Minibinder edits against the SIS domain of Gloeobacter glutamine--fructose-6-phosphate aminotransferase

The target is the SIS (sugar isomerase) domain of glutamine--fructose-6-phosphate aminotransferase [isomerizing] from Gloeobacter violaceus. The site is a largely helical surface that mixes aliphatic and aromatic side chains with a few polar ones.

Target sequence: SSDLFADLERIYIIACGTSWHASLVGKYLIEELAGIPTEVNYASEFRYCPPPLNARTLVIGVSQSGETGDTNAALTAAKARGVRLLGITNRPESSLGALVGELIDTRAGMEIGVAATKTFTAQLVAFYLLALHLAHLRGT

Starting binder, 91 residues: MDKKLLKTILKRILKVLVKVFKKHGVDSELVQVVVALIKAIENNDEEQFDEQSDKIQKIVKRVSPKSSSRQQILISALKLLIKEFKLFLRK

Modelled complex:
């Protein structure tokens, strides 16, 4: 929704494993297309050395299964700090889905007919579309 | 998702990476070969895609050890994206 993205100062993306690599591309897509400072953090780093967080911060959790323990723990900590939350997952019914108020469903929104989309590719597309959406909202 | 649309999106992501590479001073030879790779994708030229992809791997091996941490991260992102294109194009 538009309130989630209004007046954003900074984005933190929390990911592990292969989701980390997709998030790395996502960081650069958002910065280049929308101009919003974006950092990718390992979930453990975010939990134990949290960056400064405020009401104009968006934290994005990326997990294919939505059941990545470290990622969900970091999101729980972020939620306790009152920041805005967004999830990118193949499973909106997961624990991650229950933690965030809004999410991008990489399974339902990016399914292609015969050619099944791999998780990494689906996450790249999700970040590209998100970056375009953010750019549109900011007039860039 | 339509294969044509997915190919277009991945190509657009590559174009963004070229801009990022230039901003962060990534090796100019590497940038030129990535641009050639994008053209191979646009022309549906699988032979040129494979040729440019092989060139990128050779350049990356030479350049990556001498690159800054930021540049190494960017080069890593490129390698993963090319891997996805190879898997995607193999149908």
């Amino acid at each position: 929704s538009s309130d989630l993205f209004a007046d954003l100062e900074r984005i933190y993306i929390i990911a592990c494993g292969t989701s980390w690599h997709a998030s790395l591309v996502g960081k650069y897509l958002i910065e280049e297309l929308a101009g919003i400072p974006t950092e990718v953090n390992y979930a453990s780093e975010f939990r134990y050395c949290p960056p400064p967080l405020n009401a104009r911060t968006l934290v994005i959790g990326v997990s294919q299964s939505g059941e990545t323990g470290d990622t969900n723990a970091a999101l729980t900590a972020a939620k306790a700090r009152g920041v805005r939350l967004l999830g990118i997952t193949n499973r909106p019914e997961s624990s991650l889905g229950a933690l965030v108020g809004e999410l991008i469903d990489t399974r339902a929104g990016m399914e292609i007919g015969v050619a099944a989309t791999k998780t990494f590719t689906a996450q790249l597309v999700a970040f590209y579309l998100l970056a375009l959406h953010l750019a549109h909202l900011r007039g860039t | 998702m339509d294969k044509k649309l997915l190919k277009t999106i991945l190509k657009r992501i590559l174009k963004v990476l070229v801009k990022v590479f230039k901003k962060h001073g990534v090796d100019s030879e590497l940038v030129q070969v990535v641009v050639a790779l994008i053209k191979a994708i646009e022309n549906n030229d699988e032979e040129q895609f494979d040729e440019q992809s092989d060139k990128i791997q050779k350049i990356v091996k030479r350049v990556s050890p001498k690159s800054s941490s930021r540049q190494q991260i960017l080069i890593s992102a490129l390698k993963l994206l090319i891997k996805e294109f190879k898997l995607f194009l193999r149908k």

The starting binder meets the site with helices 1 and 4. Each mutant is made from the running best and compared with it, and every edit is to the binder. All structures and changes in binding are computational predictions, with no measurement to confirm them.

The first mutant carries I73L, in helix 4, where the isoleucine packs against target L24. The binder ends up with better predicted binding, and this mutant becomes the running best. The leucine only grazes L24, so the contacts do not explain the gain. Leucine generally suits a helix better than the beta-branched isoleucine, which may contribute.

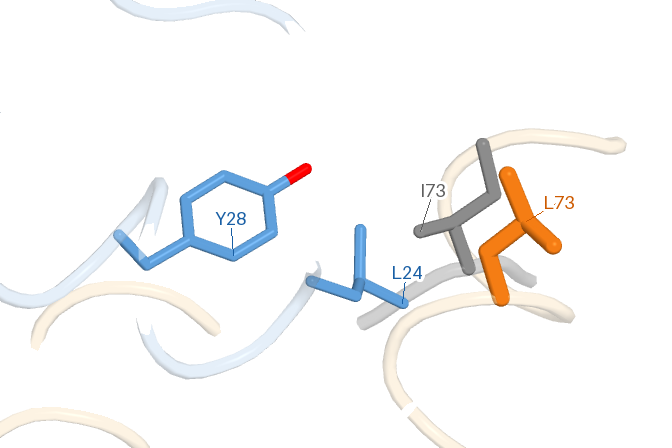
I73L beside target L24 and Y28, with the old side chain in gray, the new one in orange and the target's residues in blue. Throughout, dashed lines are the polar contacts of just the one model drawn; the text counts only contacts that most of the models share.

V16R replaces a helix 1 valine that rests on target L29 and E32. The predicted outcome is a large loss of binding, and the valine stays. The arginine still reaches L29 but forms no salt bridge with E32, and binder V20 and K23 lose their packing on that glutamate. A long, charged side chain probably fits badly where a compact nonpolar one sat.

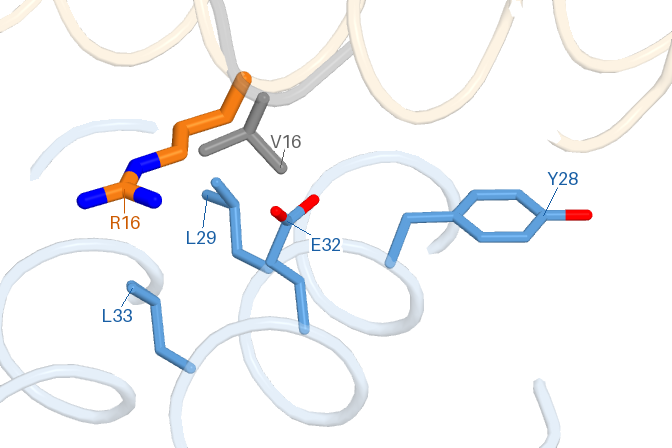
V16R with target Y28, L29, E32 and L33.

S76T adds a methyl group to a helix 4 serine that hydrogen-bonds to target H21. The way I see it, this is a non-event for predicted binding, and it is not kept. The threonine merely brushes H21, which suggests that the serine's hydrogen bond is worth little.

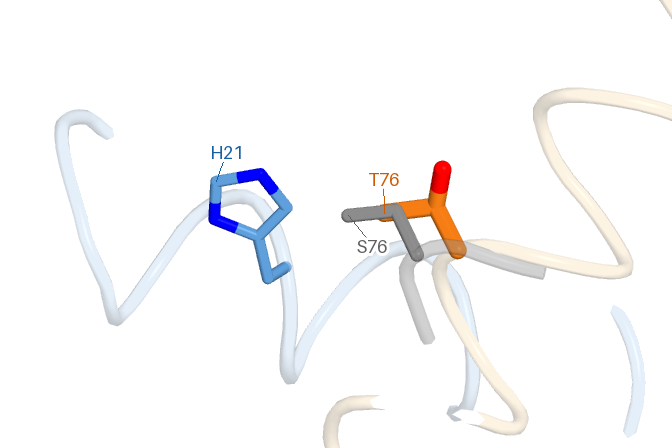
S76T next to target H21.

The next mutant pairs A77S with E84S, both in helix 4. A77 lightly touches target L24 and V25, while E84 hydrogen-bonds to target T117 and T121 and packs on F120. Together the edits leave the binder with better computed binding, and both enter the running best.

S77 makes a new hydrogen bond to target H21. S84 keeps the F120 contact and bonds to both the side chain and backbone of T121. Binder L81 now packs on target L124, and binder F85 on T121 and L124, although helix 1 gives up its contacts with those two residues. Small hydroxyl side chains may let helix 4 settle closer, but neither edit is tested alone, so the credit is shared.

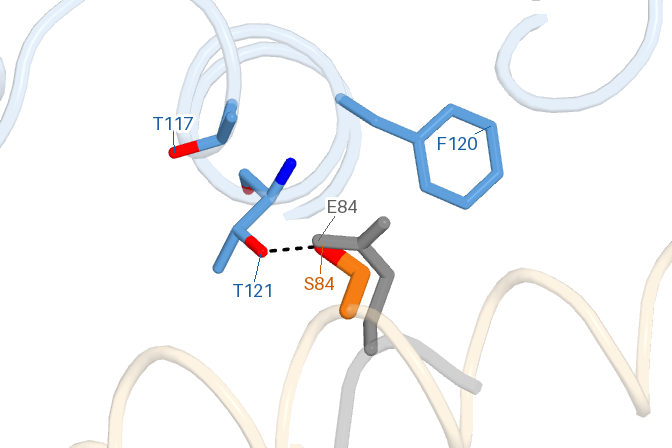
E84S with target T117, F120 and T121.

L73H changes the leucine introduced earlier, which by now lies against target W20. The outcome is no real change in predicted binding, so the leucine remains. The histidine also packs on W20, and its ring seems an adequate substitute. Elsewhere helix 1 gains contacts while helix 4 loses some, including the bond from binder S77 to target H21.

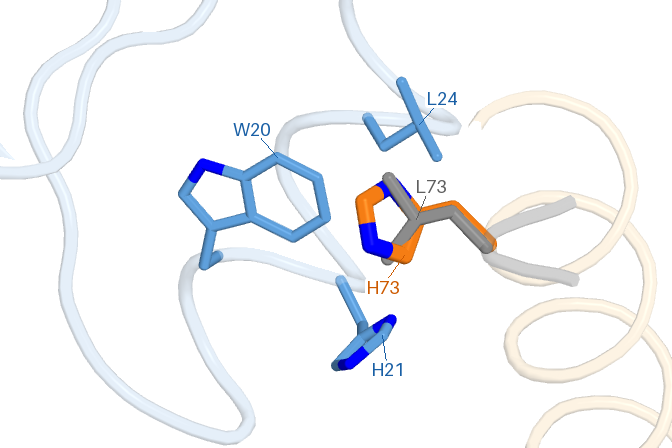
L73H with target W20, H21 and L24.

L81R puts a charge in place of a helix 4 leucine that packs on target L124. I read the prediction as a loss for binding, and the edit is dropped. The arginine instead hydrogen-bonds to target T18 and lies against T18 and F120, while binder L80 comes away from H21 and F120, and binder S84 from F120. The new polar contact apparently cannot repay the disturbed nonpolar packing.

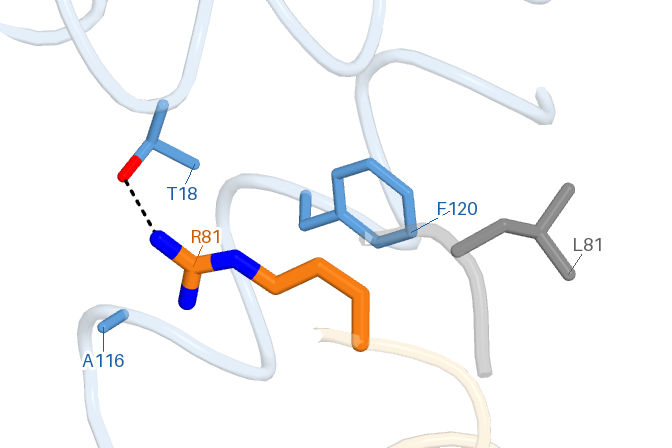
L81R with target T18, A116 and F120, the old binder laid onto the new pose.

I9M alters a helix 1 isoleucine in contact with target V125 and Y128. The binder is predicted to bind worse, so I9 is retained. Methionine keeps both partners and reaches target L124 too, but binder L81 loses L124, F85 loses T121 and V16 loses L29. The longer, more flexible side chain may be crowding into space that helix 4 uses, and new contacts from binder R12 and I13 do not appear to compensate.

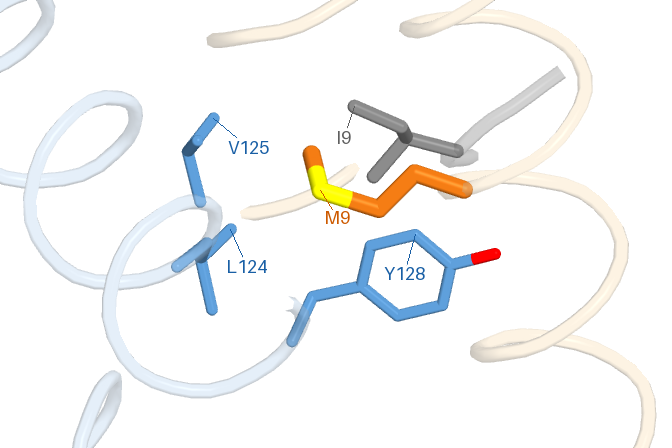
I9M with target L124, V125 and Y128.

F88V shrinks a residue near the end of helix 4, where the phenylalanine packs on target K118 and T121. The computed outcome is a gain in binding, and V88 joins the running best. The valine holds on to T121 and trades K118 for M110, in a target loop. Binder M1 and I13 also pick up target V125 and Y128, respectively. A compact nonpolar group probably fits here more easily than a ring, allowing both helices to seat well.

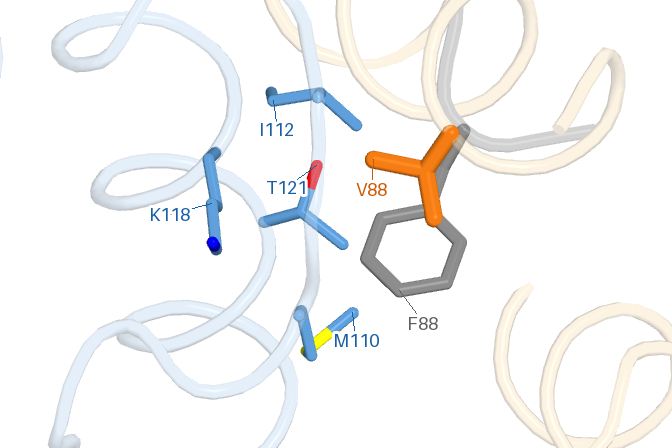
F88V with target M110, I112, K118 and T121.

L73H is now tried on the V88 background, with the leucine still against target W20. To my eye the modelled binding is essentially unchanged, and the running best stands. H73 keeps the W20 contact. Binder H24 and S77 gain hydrogen bonds to target Y28 and the H21 backbone, respectively, while binder L81 loses target V25. These shifts may simply offset each other.

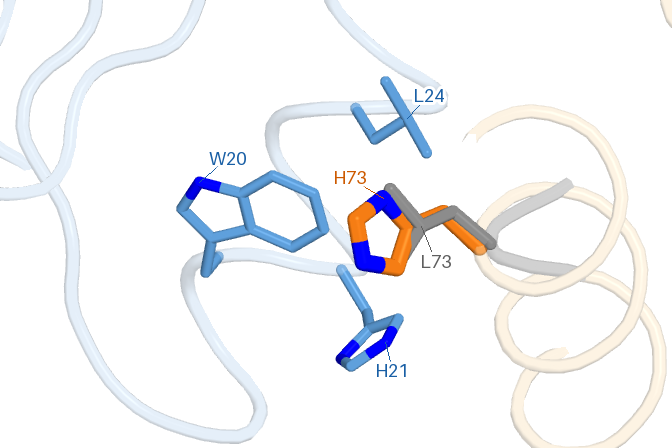
L73H on the V88 background, with target W20, H21 and L24.

S64Y is in helix 3, at a serine with no lasting contact with the target. The binder is expected to bind about as well as before, and the edit is set aside. The tyrosine finds no partner either, presumably because it is too far from the site for its size to matter.

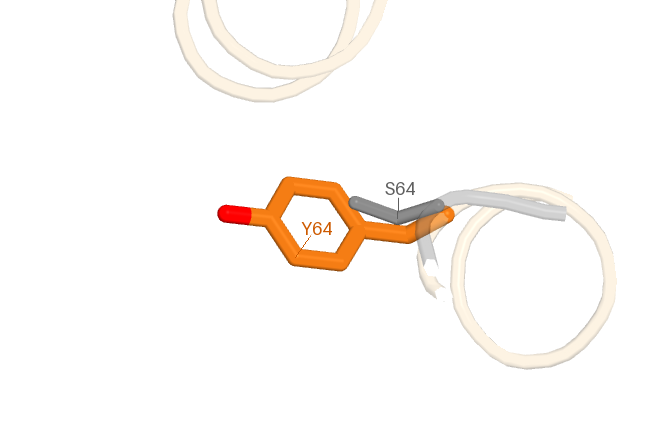
S64Y, with no target residue near enough to be drawn.

V20D swaps aspartate for a helix 1 valine that packs on target Y28. The outcome is a large predicted loss of binding, and V20 stays. The mutant cannot be placed reliably on the target, so its contacts are unknown. A likely cause is that a carboxylate makes a poor replacement for nonpolar packing on the tyrosine ring, particularly with the like charge of target E32 nearby.

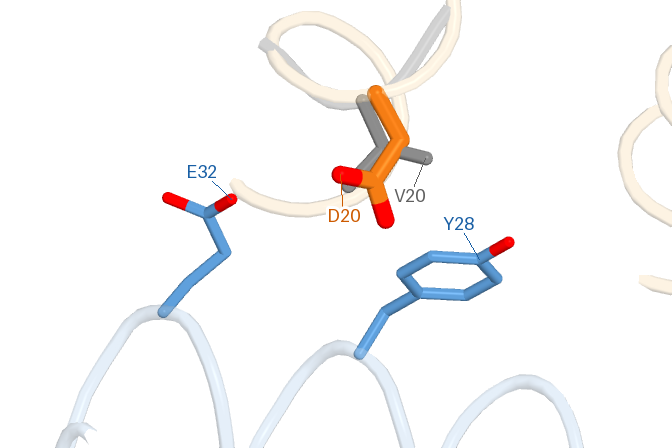
V20D with target Y28 and E32, the mutant laid onto the earlier design's pose.

K23N replaces a helix 1 lysine that forms a salt bridge with target E32. As I see it, predicted binding hardly moves, and the edit is not carried forward. The shorter, neutral asparagine makes no stable contact with the target. The salt bridge therefore looks dispensable, as ion pairs exposed to water often are.

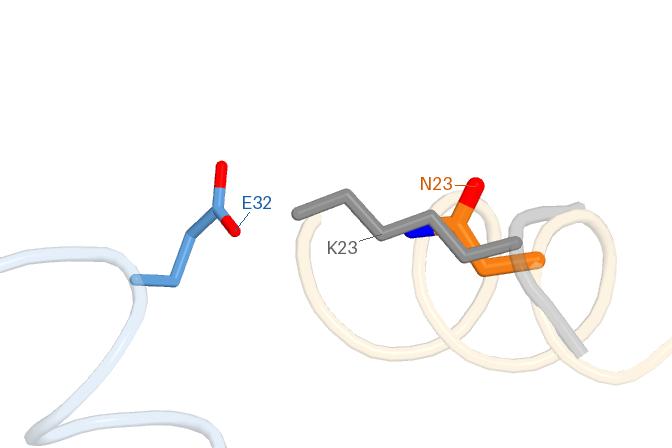
K23N next to target E32.

V16S puts a small polar residue in place of the valine that packs on target L29 and E32. The binder ends up with much worse computed binding, and the edit is discarded. No dependable binding arrangement emerges. Since both the large arginine and the small serine do badly, excess bulk cannot be the whole explanation. The position probably needs a nonpolar side chain to cover L29.

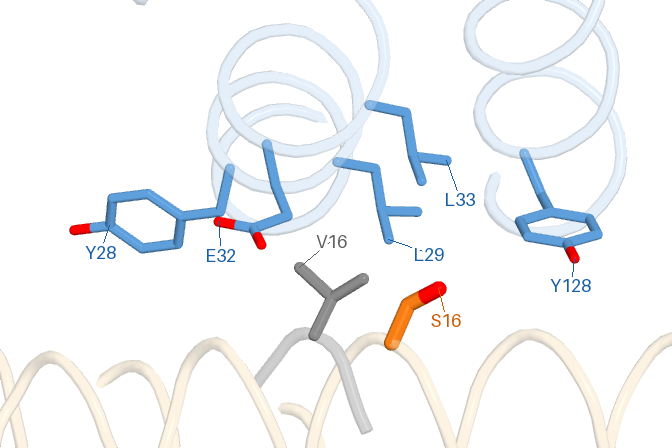
V16S with target Y28, L29, E32, L33 and Y128.

L87D introduces an acid in helix 4, where the leucine touches target T117. The predicted outcome is no real change in binding, and L87 remains. The aspartate has no persistent target contact. This position likely lies at the rim of the interface, where a charge can stay in water and the lost packing costs little.

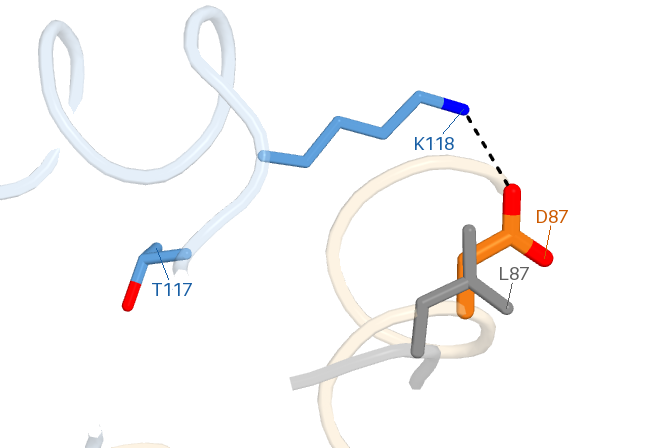
L87D with target T117 and K118.

L73M offers a more flexible side chain in place of the leucine on target W20. I take the prediction as a non-event for binding, and the running best is unchanged. Methionine packs on W20 just as leucine and histidine do, so the tryptophan seems to accept quite different shapes.

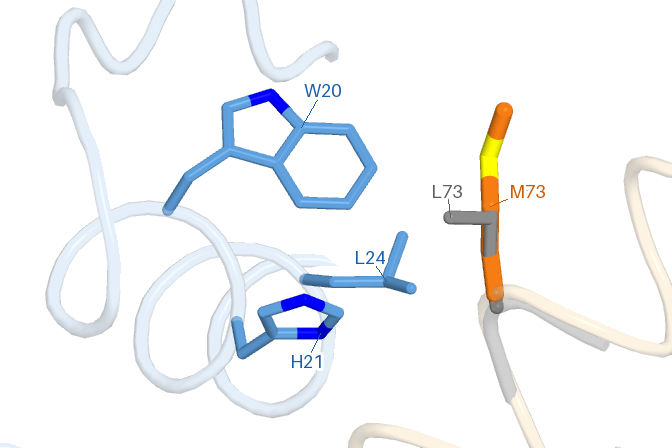
L73M with target W20, H21 and L24.

S76T and K83Q come together in helix 4. In the running best, S76 only skims target H21, and K83 has no regular target partner. With this pair, the binder is modelled as binding about as well as before, and neither edit is kept. T76 packs on H21, and Q83 stays clear of the target. Binder V16 gains target Y28 and binder S77 bonds to the H21 backbone, while binder L81 loses V25. Neither edited position seems to bear much of the load.

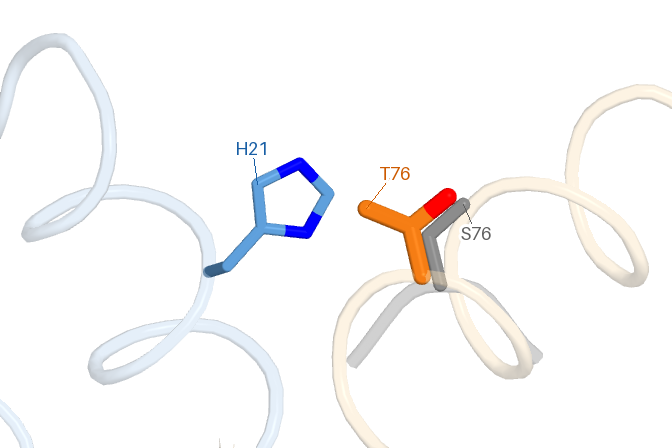
S76T, from the mutant that also carries K83Q, next to target H21.

Another mutant combines L73H with L74I, at neighbouring helix 4 leucines that pack on target W20 and Y28, respectively. The computed outcome is a large loss of binding, and both leucines stay. The new residues keep those same partners, but binder S84 loses backbone-involving hydrogen bonds to target T117 and T121.

L73H alone is neutral on this background, which points to L74I, either by itself or in combination with the histidine. Isoleucine branches close to the backbone and may shift how helix 4 lies against Y28, with effects reaching as far as S84.

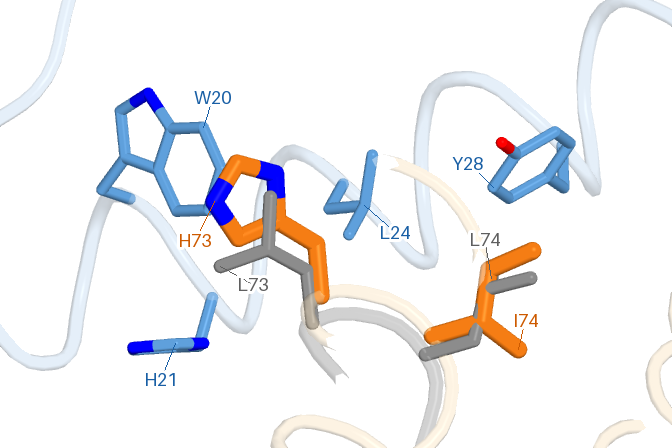
L73H and L74I with target W20, H21, L24 and Y28.

L73H is next paired with L87D, replacing the leucines on target W20 and T117. My reading is that predicted binding stays about level, so the pair is not adopted. H73 packs on W20, and D87 makes only glancing contact with T117. The other shifts largely repeat those of L73H alone, though binder I13 also loses target Y128. Two individually tolerated edits appear to remain tolerated together.

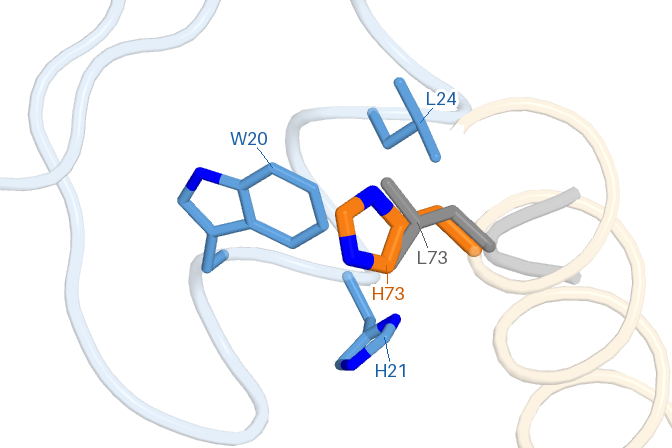
L73H, from the mutant that also carries L87D, with target W20, H21 and L24.

The best design overall carries I73L, A77S, E84S and F88V, all in helix 4. It is predicted to bind far better than the starting binder, and its interface is modelled with confidence.

Final binder: MDKKLLKTILKRILKVLVKVFKKHGVDSELVQVVVALIKAIENNDEEQFDEQSDKIQKIVKRVSPKSSSRQQLLISSLKLLIKSFKLVLRK

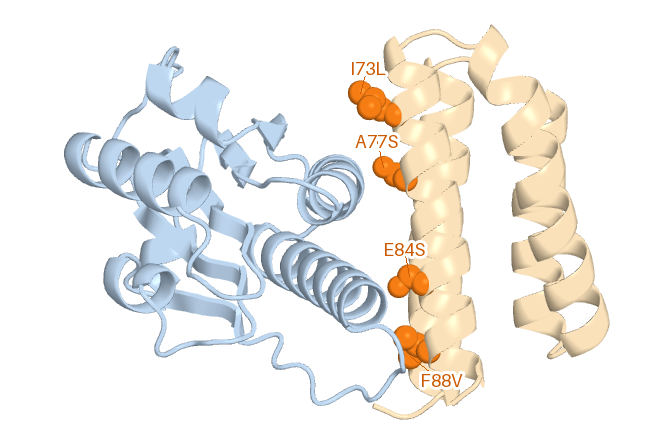
The whole final complex, with the target in pale blue, the binder in pale orange and the side chains that differ from the start as orange spheres.

Against this target, the predictions favor compact nonpolar side chains along binder helix 1: V16 on target L29 and E32, V20 on Y28, and I9 on V125 and Y128. Along helix 4, they favor leucine at 74 against target Y28, leucine at 81 against V25 and L124, and valine over phenylalanine at 88, by M110 and T121. Serines at 77 and 84 are favored as a pair, hydrogen-bonding to target H21 and to T117 and T121, respectively. At binder position 73, leucine is preferred to isoleucine, and histidine or methionine serves about equally well against target W20.

The substitutions tried at binder positions 23, 64, 76, 83 and 87 make little predicted difference. What the predictions argue against is a polar or charged residue at 16, a charge at 20 or 81, the longer methionine at 9 and, probably, the beta-branched isoleucine at 74.